# Side-chain changes in a minibinder against a Paenibacillus winged-helix protein

The surface covered by the binder comprised the target's N-terminal strand, an internal strand with neighbouring helices, and a loop near the C-terminus. The target was a winged-helix domain-containing protein from Paenibacillus, possibly one domain of it, and the binder had 81 residues.

Target: MQRENELSTPVNDTGSLLFQPIADGVAAGDYCSTTHRIVVISPLPYSLHLLVRELTAKCYDVLVFRHLDDEALGALPIDLMIIDLTQETELETAAKALSRFQGVPALRLVRPEKLAGLAGDEQGSFAAATLMNWKTSTLEQVLERVHKLLQQGTRQNGQRNEQWQLKDLMVDGNRIAVYRGTDRIEVTKTEFDLLKSLLDAGGAALSRQQLMDRVWGEHYFGGSNTVDVHVKSLRQKLGDDPKKPKYIATIRGVGYRIAD

Starting binder: MPRIRKVKSSIFSPFSGRYIDLEFEIPEDTVKTIDFEDEDGPYRVKVKIIRDKKGKPFLLFRLFDLDDKLVTTSLSPAVER

Modelled complex:
């Protein structure tokens, strides 16, 4: 049975047979902040449900699609693609479809017989980063490969020069890092994406909804105060004063922008 | 007033391994919560409309279990039919 709840109020309805109240504002981020967005593509997603569950439990933002040509795939930035080729007889076909996602690491899950068609030492070399036998690999091995690919993808996504100078700060999109002189200021990926969104706006104010869409849009459903919490954290790490801002200005009734 | 979209969508549950069919109306600029149940138990889905760089709307779903742990995220076009 499906029931729809109004925004903002706790559900008190007759259709919630096993509903257990949770703290208001318990968005997906309250269990853990998602670190990376992973897309799982499978014509038969049921066969991968345990993998999806384990990836989500490790705080990845996991989206499941059936096909590589799904129009929604272009809607959000992707850090890693996991592609189920266990039903596919032609690995080259999948490689051509993947060419549209330049710079996004891809892990290909294949049947044992597809790997057996490669020389044994070629299998080891060829599959080191991008190809795994789904039937013979343990879930732990897949998760470790995912982690490795995400580290490599993060370092290699810097084909576009994404660097900004914000007064005395150097903001490095390639390293997801903020520096003041030689000192690195430690920020989370969420805080970095917030700052990046404001910098990309070129001084224009962004509403809380616009910031949620740019930073959390695909993985966060909490109330708008989540933006405020992360802006506060970012300000503290930058040494910013909200009453006399150097980096981030609050525009009352509108949202946030880079300070003058 | 935000435009209300009438949508039908399916989301994948990694606990059941099945797709869950949902039908609902959602105003733009809101987060809608849908509680439902099947043979594997009650679930909570949160849905919102997001837009890509070209302004095209998509539905972003997040499915939660009884312990409010995220189960899956789904994304589909928000085009009314």
């Amino acid at each position: 049975m499906q029931r729809e709840n109004e925004l903002s109020t706790p559900v008190n309805d007759t259709g919630s047979l096993l509903f257990q109240p949770i703290a208001d504002g318990v968005a997906a981020g309250d269990y853990c902040s998602t670190t990376h967005r992973i897309v799982v593509i499978s014509p038969l997603p049921y066969s991968l449900h345990l993998l999806v569950r384990e990836l989500t439990a490790k705080c990845y933002d996991v989206l499941v699609f059936r096909h590589l040509d799904d129009e929604a795939l272009g809607a959000l930035p992707i850090d890693l693609m996991i592609i189920d080729l266990t039903q596919e007889t032609e690995l080259e076909t999948a490689a051509k479809a993947l060419s549209r996602f330049q710079g996004v690491p891809a892990l290909r899950l294949v049947r044992p017989e597809k790997l057996a068609g490669l020389a044994g030492d070629e299998q080891g070399s060829f599959a080191a980063a991008t190809l795994m036998n789904w039937k013979t690999s343990t879930l732990e091995q897949v998760l470790e490969r995912v982690h490795k690919l995400l580290q490599q993808g993060t370092r290699q996504n810097g084909q576009r020069n994404e660097q900004w100078q914000l007064k005395d700060l150097m903001v490095d999109g390639n390293r997801i890092a903020v520096y003041r002189g030689t000192d690195r200021i430690e920020v989370t990926k969420t805080e970095f994406d917030l700052l990046k969104s404001l910098l990309d706006a070129g001084g224009a104010a962004l509403s809380r909804q616009q910031l949620m869409d740019r930073v959390w849009g695909e993985h966060y459903f909490g109330g708008s105060n989540t933006v405020d919490v992360h802006v506060k954290s970012l300000r503290q790490k930058l040494g910013d004063d909200p009453k006399k801002p150097k980096y981030i200005a609050t525009i009352r009734g509108v949202g946030y922008r880079i300070a003058d | 007033m935000p435009r209300i979209r009438k949508v039908k969508s399916s989301i994948f549950s990694p606990f059941s391994g099945r797709y869950i069919d949902l039908e609902f109306e959602i105003p733009e600029d809101t987060v809608k919560t849908i509680d439902f149940e099947d043979e594997d138990g009650p679930y909570r889905v949160k849905v919102k409309i997001i837009r890509d760089k070209k302004g095209k709307p998509f539905l972003l779903f997040r499915l939660f279990d009884l312990d409010d742990k995220l189960v899956t995220t789904s994304l589909s076009p928000a085009v009314e039919r």

All structures and binding outcomes were computed, not measured. Each step altered the best design so far and was compared with it. The starting design had no reliably modelled pose.

Step 1. With p.Pro42Lys, in the binder's fourth strand, predicted affinity was about the same. Lysine usually suits a strand better than proline, but neither version docked convincingly. The change was not kept.

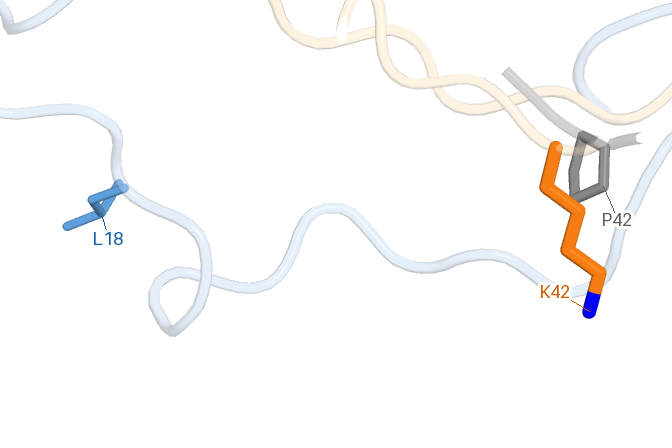
The p.Pro42Lys site with target Leu18, showing the old side chain in gray, the new in orange and the target in blue. These views use one predicted model apiece and draw its polar contacts as dashes; only those that persist from model to model count as bonds in the text.

Step 2. The p.Val47Leu + p.Ile50Thr variant was predicted to bind more weakly and was dropped. Both changes lay in the fourth strand, one adding bulk and the other polarity. Without a dependable pose, contacts could not explain the loss.

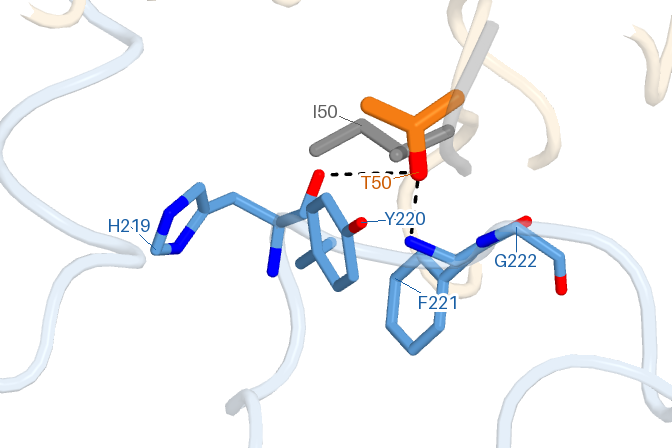
The p.Ile50Thr site with target His219 to Gly222, the old binder laid onto the new pose.

Step 3. Predicted affinity hardly moved with p.Arg44Lys, which was set aside. This fourth-strand position stayed positive, and the lysine found no consistent target partner.

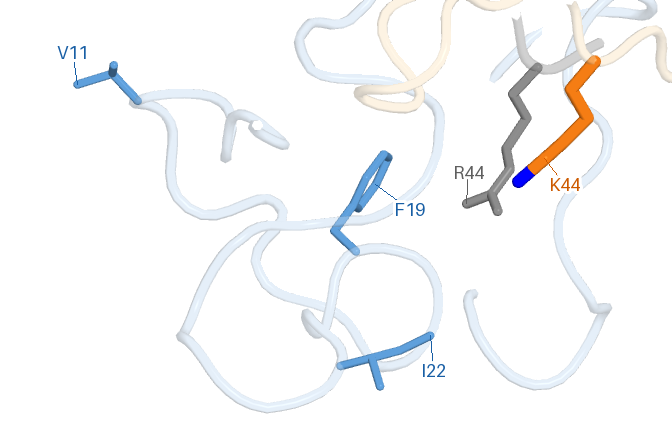
The p.Arg44Lys site with target Val11, Phe19 and Ile22.

Step 4. In the fifth strand, p.Arg62Lys left predicted affinity essentially unchanged and was not adopted. The charge was conserved, and the pose remained uncertain.

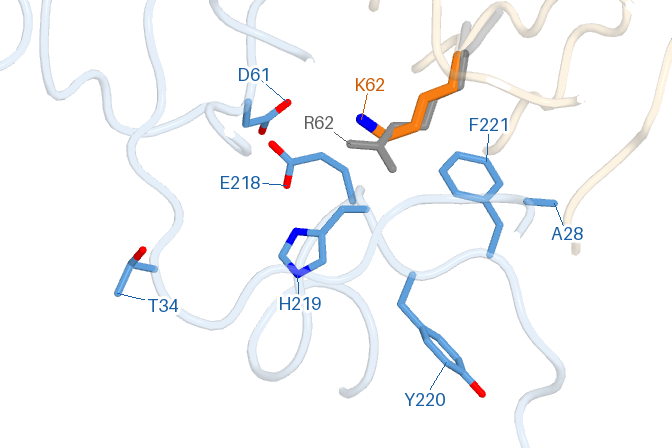
The p.Arg62Lys site with target residues including Asp61 and Glu218 to Phe221.

Step 5. Predicted affinity was lower for p.Phe15Ile + p.Arg62Glu + p.Lys69Phe + p.Val71Leu, which was discarded. The set altered two loops and two strands and removed two positive charges, but no trustworthy pose emerged to suggest a cause.

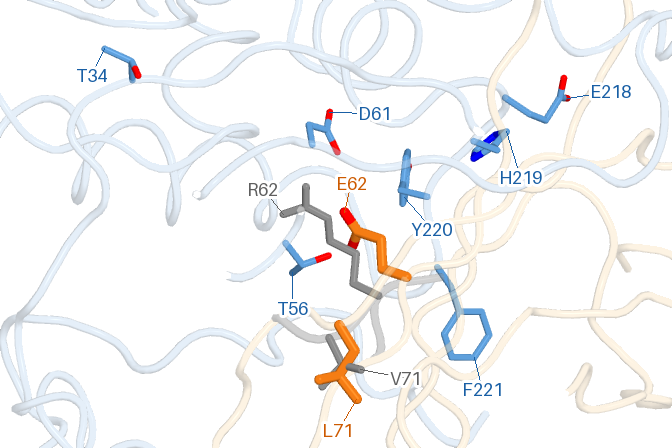
The p.Arg62Glu and p.Val71Leu sites with target residues including Thr56, Asp61 and Phe221.

Step 6. The third-strand change p.Glu37Arg made little difference to predicted affinity and was not retained. It reversed a charge, but the arginine made no lasting contact with the target.

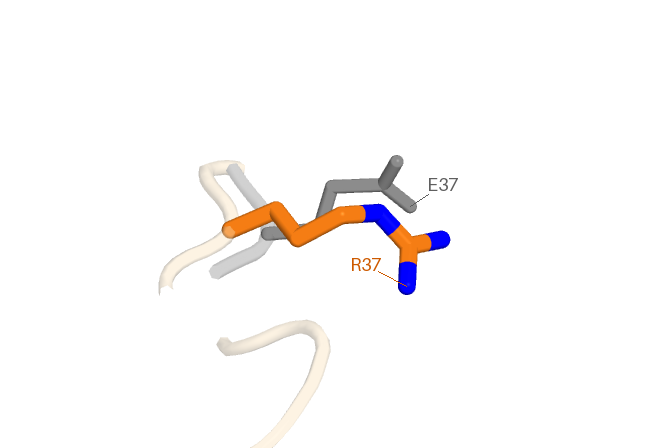
The p.Glu37Arg site, the old binder laid onto the new pose, with no target residue close enough to draw.

Step 7. The p.Thr33Val + p.Leu70Tyr variant was predicted to bind more tightly and became the best design so far. A defined pose now appeared, with the binder's third-strand Val33 resting against target Asn5. Binder Tyr70, in a loop, packed against target Thr56 and hydrogen-bonded to target Asp61 and the Val62 backbone. Tyrosine adds a hydroxyl that leucine lacks, which may suit this partly polar patch, although neither change was tested alone.

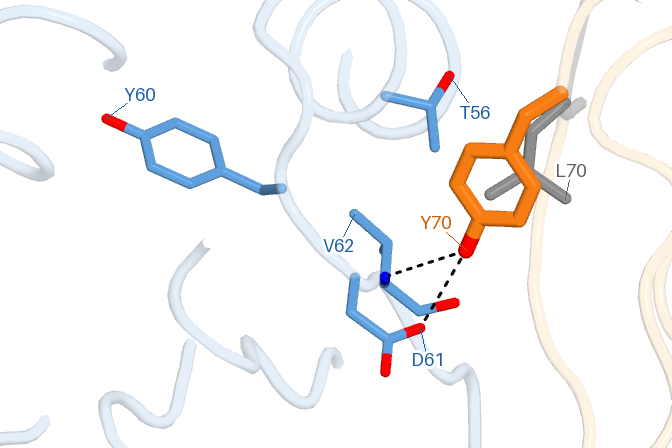
The p.Leu70Tyr site with target Thr56, Tyr60, Asp61 and Val62.

Step 8. Predicted affinity was higher with p.Phe36Ala + p.Lys54Asp + p.Arg62Lys + p.Val71Leu, and all four were carried forward. Binder Arg62 had contacted target Glu218, His219 and Phe221; the lysine stayed against Phe221 and formed a salt bridge with target Asp61. Shrinking binder residue 36 gave up most of its contact with target Gln2, while neighbouring Glu37 gained packing against target Met1. Binder residue 71 kept its backbone hydrogen bond to target Thr56, and loop residue 54 remained unengaged. The salt bridge plausibly helped, but p.Arg62Lys alone had made no difference in the poorly docked starting design.

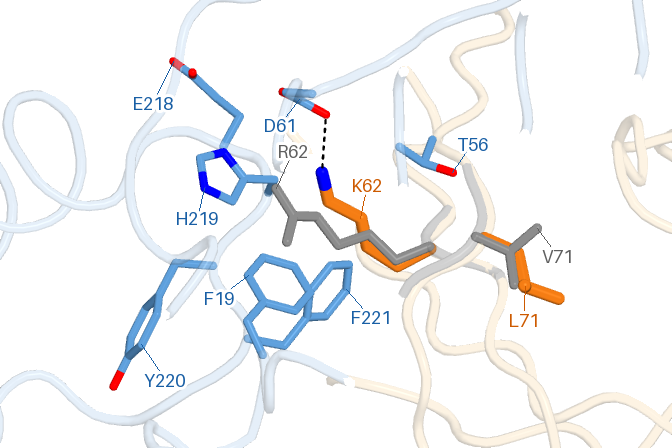
The p.Arg62Lys and p.Val71Leu sites with target residues including Thr56, Asp61 and Phe221.

Step 9. With p.Phe24Leu + p.Ile34Ala + p.Lys48His, predicted affinity was far lower, and the set was rejected. The binder's Phe24 and Ile34 had packed against target Glu4 and Gln2, respectively. Its Lys48 had lain against target Phe221 and hydrogen-bonded to the Tyr220 backbone. The variant had no reliable pose, perhaps because shorter side chains loosened two separate patches at once.

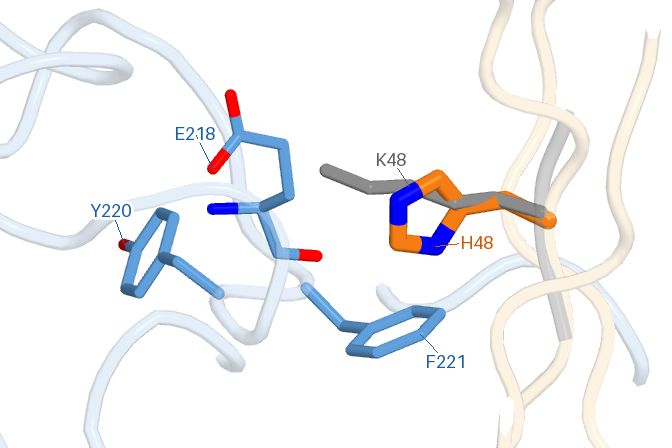
The p.Lys48His site with target Glu218, Tyr220 and Phe221, the variant laid onto the earlier design's pose.

Step 10. The p.Lys32Tyr variant was predicted to bind much more weakly and was abandoned. Binder Lys32, in the third strand, had packed and formed a salt bridge with target Glu4. The tyrosine instead met target Phe19, Gln20 and Pro21 in a shifted pose. Binder residues 22, 23 and 34 lost target Gln2, although binder Lys48 gained a salt bridge with target Asp213. This single change suggested that the lysine anchored the binder along the target's N-terminal strand.

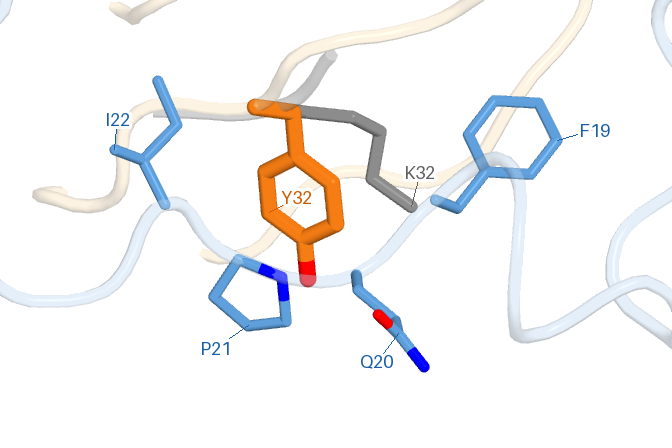
The p.Lys32Tyr site with target Phe19 to Ile22, the old binder laid onto the new pose.

Step 11. In the second strand, p.Tyr19Phe gave higher predicted affinity and was kept. Both rings packed against target Pro45 and Arg66, so the contacts did not explain the gain. The hydroxyl may have been costly to shield from water without a hydrogen-bond partner.

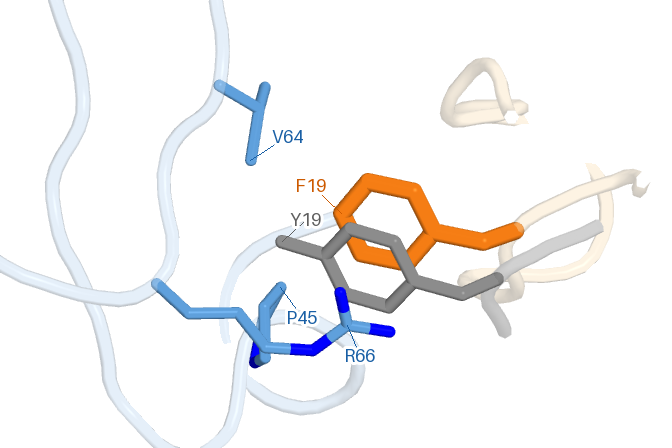
The p.Tyr19Phe site with target Pro45, Val64 and Arg66.

Step 12. The combination p.Phe24Tyr + p.Arg44Ile + p.Phe58Tyr was predicted to bind more weakly and was dropped. Binder residues 24 and 44 had no persistent target contact before or after. Fifth-strand residue 58 still packed against target Ala72 and Ala75, and binder Phe19 gained target Val64. A hydroxyl may suit the alanine patch poorly, but the contacts showed no clear cause.

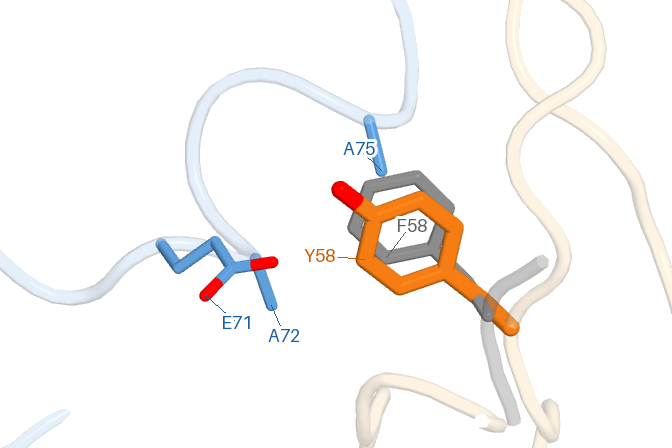
The p.Phe58Tyr site with target Glu71, Ala72 and Ala75, the old binder laid onto the new pose.

Step 13. Predicted affinity was much lower for p.Phe19Asp + p.Val31Met + p.Pro77Asn, which was discarded. Binder Asp19 formed a salt bridge with target Arg66 but lost the ring's packing there and on target Pro45. Binder loop residue 31 left target Phe221, sixth-strand residue 77 only grazed target Glu71, and the pose moved. One new charge pair apparently could not offset the lost packing at three sites.

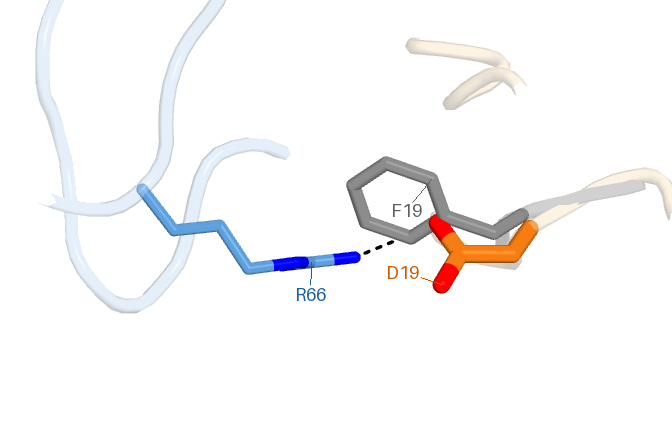
The p.Phe19Asp site with target Arg66, the old binder laid onto the new pose.

Step 14. Predicted affinity was much the same with p.Asp35Glu, and the aspartate stayed. Either acid at this third-strand position only brushed target Arg3 and Glu4, so the extra length brought no evident benefit.

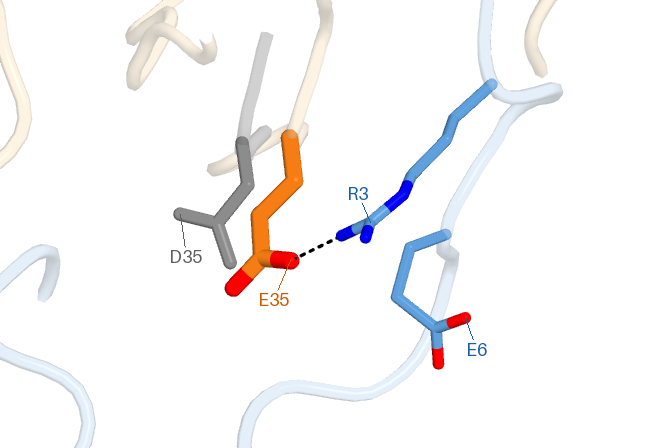
The p.Asp35Glu site with target Arg3 and Glu6.

Step 15. The p.Phe19His + p.Leu22Ile + p.Lys48Asn + p.Leu60Tyr variant was predicted to bind far more weakly and was rejected. Binder residue 19 lost target Pro45 and Arg66, residue 48 lost target Glu218 and Phe221, and residue 22 remained unengaged. Binder Tyr60 hydrogen-bonded to target Asp61 and packed against target Leu76, which the leucine had only skimmed. However, the pose shifted, pulling binder Phe12 off target His49 and Val52 and binder Pro14 off Val52. It also brought binder Lys69 near the like charge of target Arg53. Lost packing and repulsion probably outweighed the new contacts.

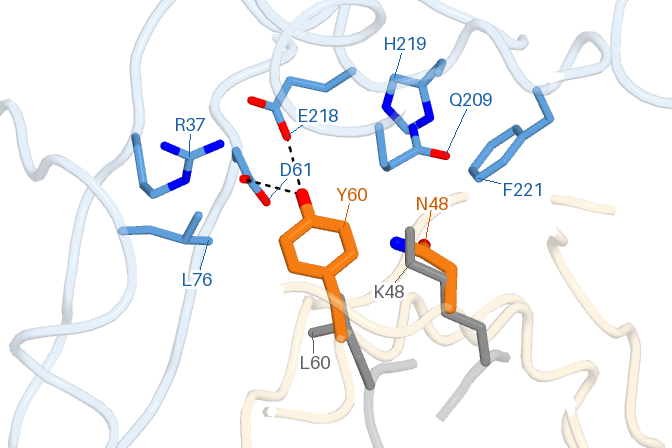
The p.Leu60Tyr and p.Lys48Asn sites with target residues including Asp61, Leu76, Glu218 and Phe221.

Step 16. With p.Ser10Glu + p.Phe15Tyr + p.Asp68Gly, the binder was predicted to bind more tightly, and the set was kept. First-strand Glu10 formed a salt bridge with target Arg66, where serine had lacked a steady partner. In the binder's loops, Tyr15 preserved packing against target Arg53, and Gly68 lightly touched target Ala28 to Tyr31, removing an acid from beside target Asp30. Binder Val33 gained a backbone hydrogen bond with target Asn5, while binder Thr72 lost its hydrogen bond to the target's Val62 backbone. Better charge matching was a plausible reason, though no change was isolated.

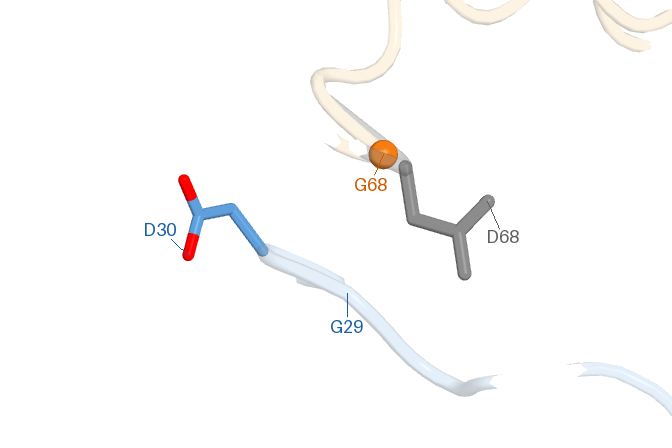
The p.Asp68Gly site with target Gly29 and Asp30, the old binder laid onto the new pose.

The best design overall combined the changes from steps 7, 8, 11 and 16. It had a confidently modelled interface and far higher predicted affinity than the start.

Final binder: MPRIRKVKSEIFSPYSGRFIDLEFEIPEDTVKVIDAEDEDGPYRVKVKIIRDKDGKPFLLFKLFDLDGKYLTTSLSPAVER

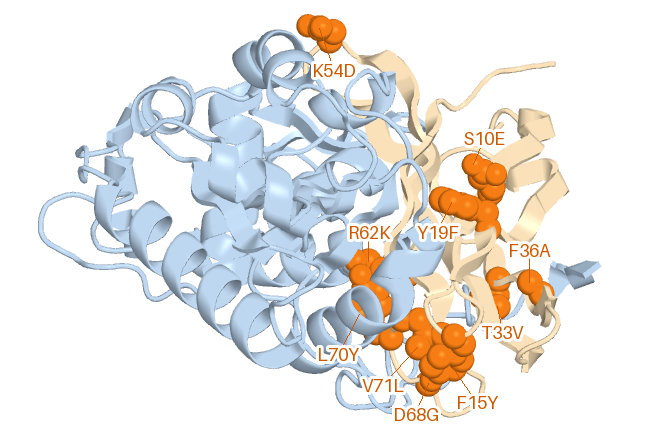
The final complex, with the target in pale blue, the binder in pale orange and side chains differing from the start as orange spheres.

The predictions favored a binder whose third strand paired with the target's N-terminal strand, with the backbones of binder residues 33, 35 and 37 bonded to target Asn5, Arg3 and Met1. Single changes most clearly supported binder Lys32 against target Glu4 and a nonpolar ring at binder position 19 against target Pro45 and Arg66.

The other preferences rested on combined changes or the final model. Binder Phe12, Pro14 and Tyr15 covered the target helix bearing His49, Val52 and Arg53, while binder Phe58 and Leu75 covered target Ala72. Binder Tyr70 supplied both packing and hydrogen bonds around target Thr56 and Asp61. Binder Lys48 and Lys62 laid their long side chains against target Phe221 and paired with target Asp213 and Asp61, respectively, and binder Glu10 paired with target Arg66.

The predictions argued against replacing binder Lys32 with tyrosine and, less directly, against shortening residues 34 and 48 or making residue 19 polar. Near target Arg66, they favored an acid added alongside the aromatic ring rather than in its place.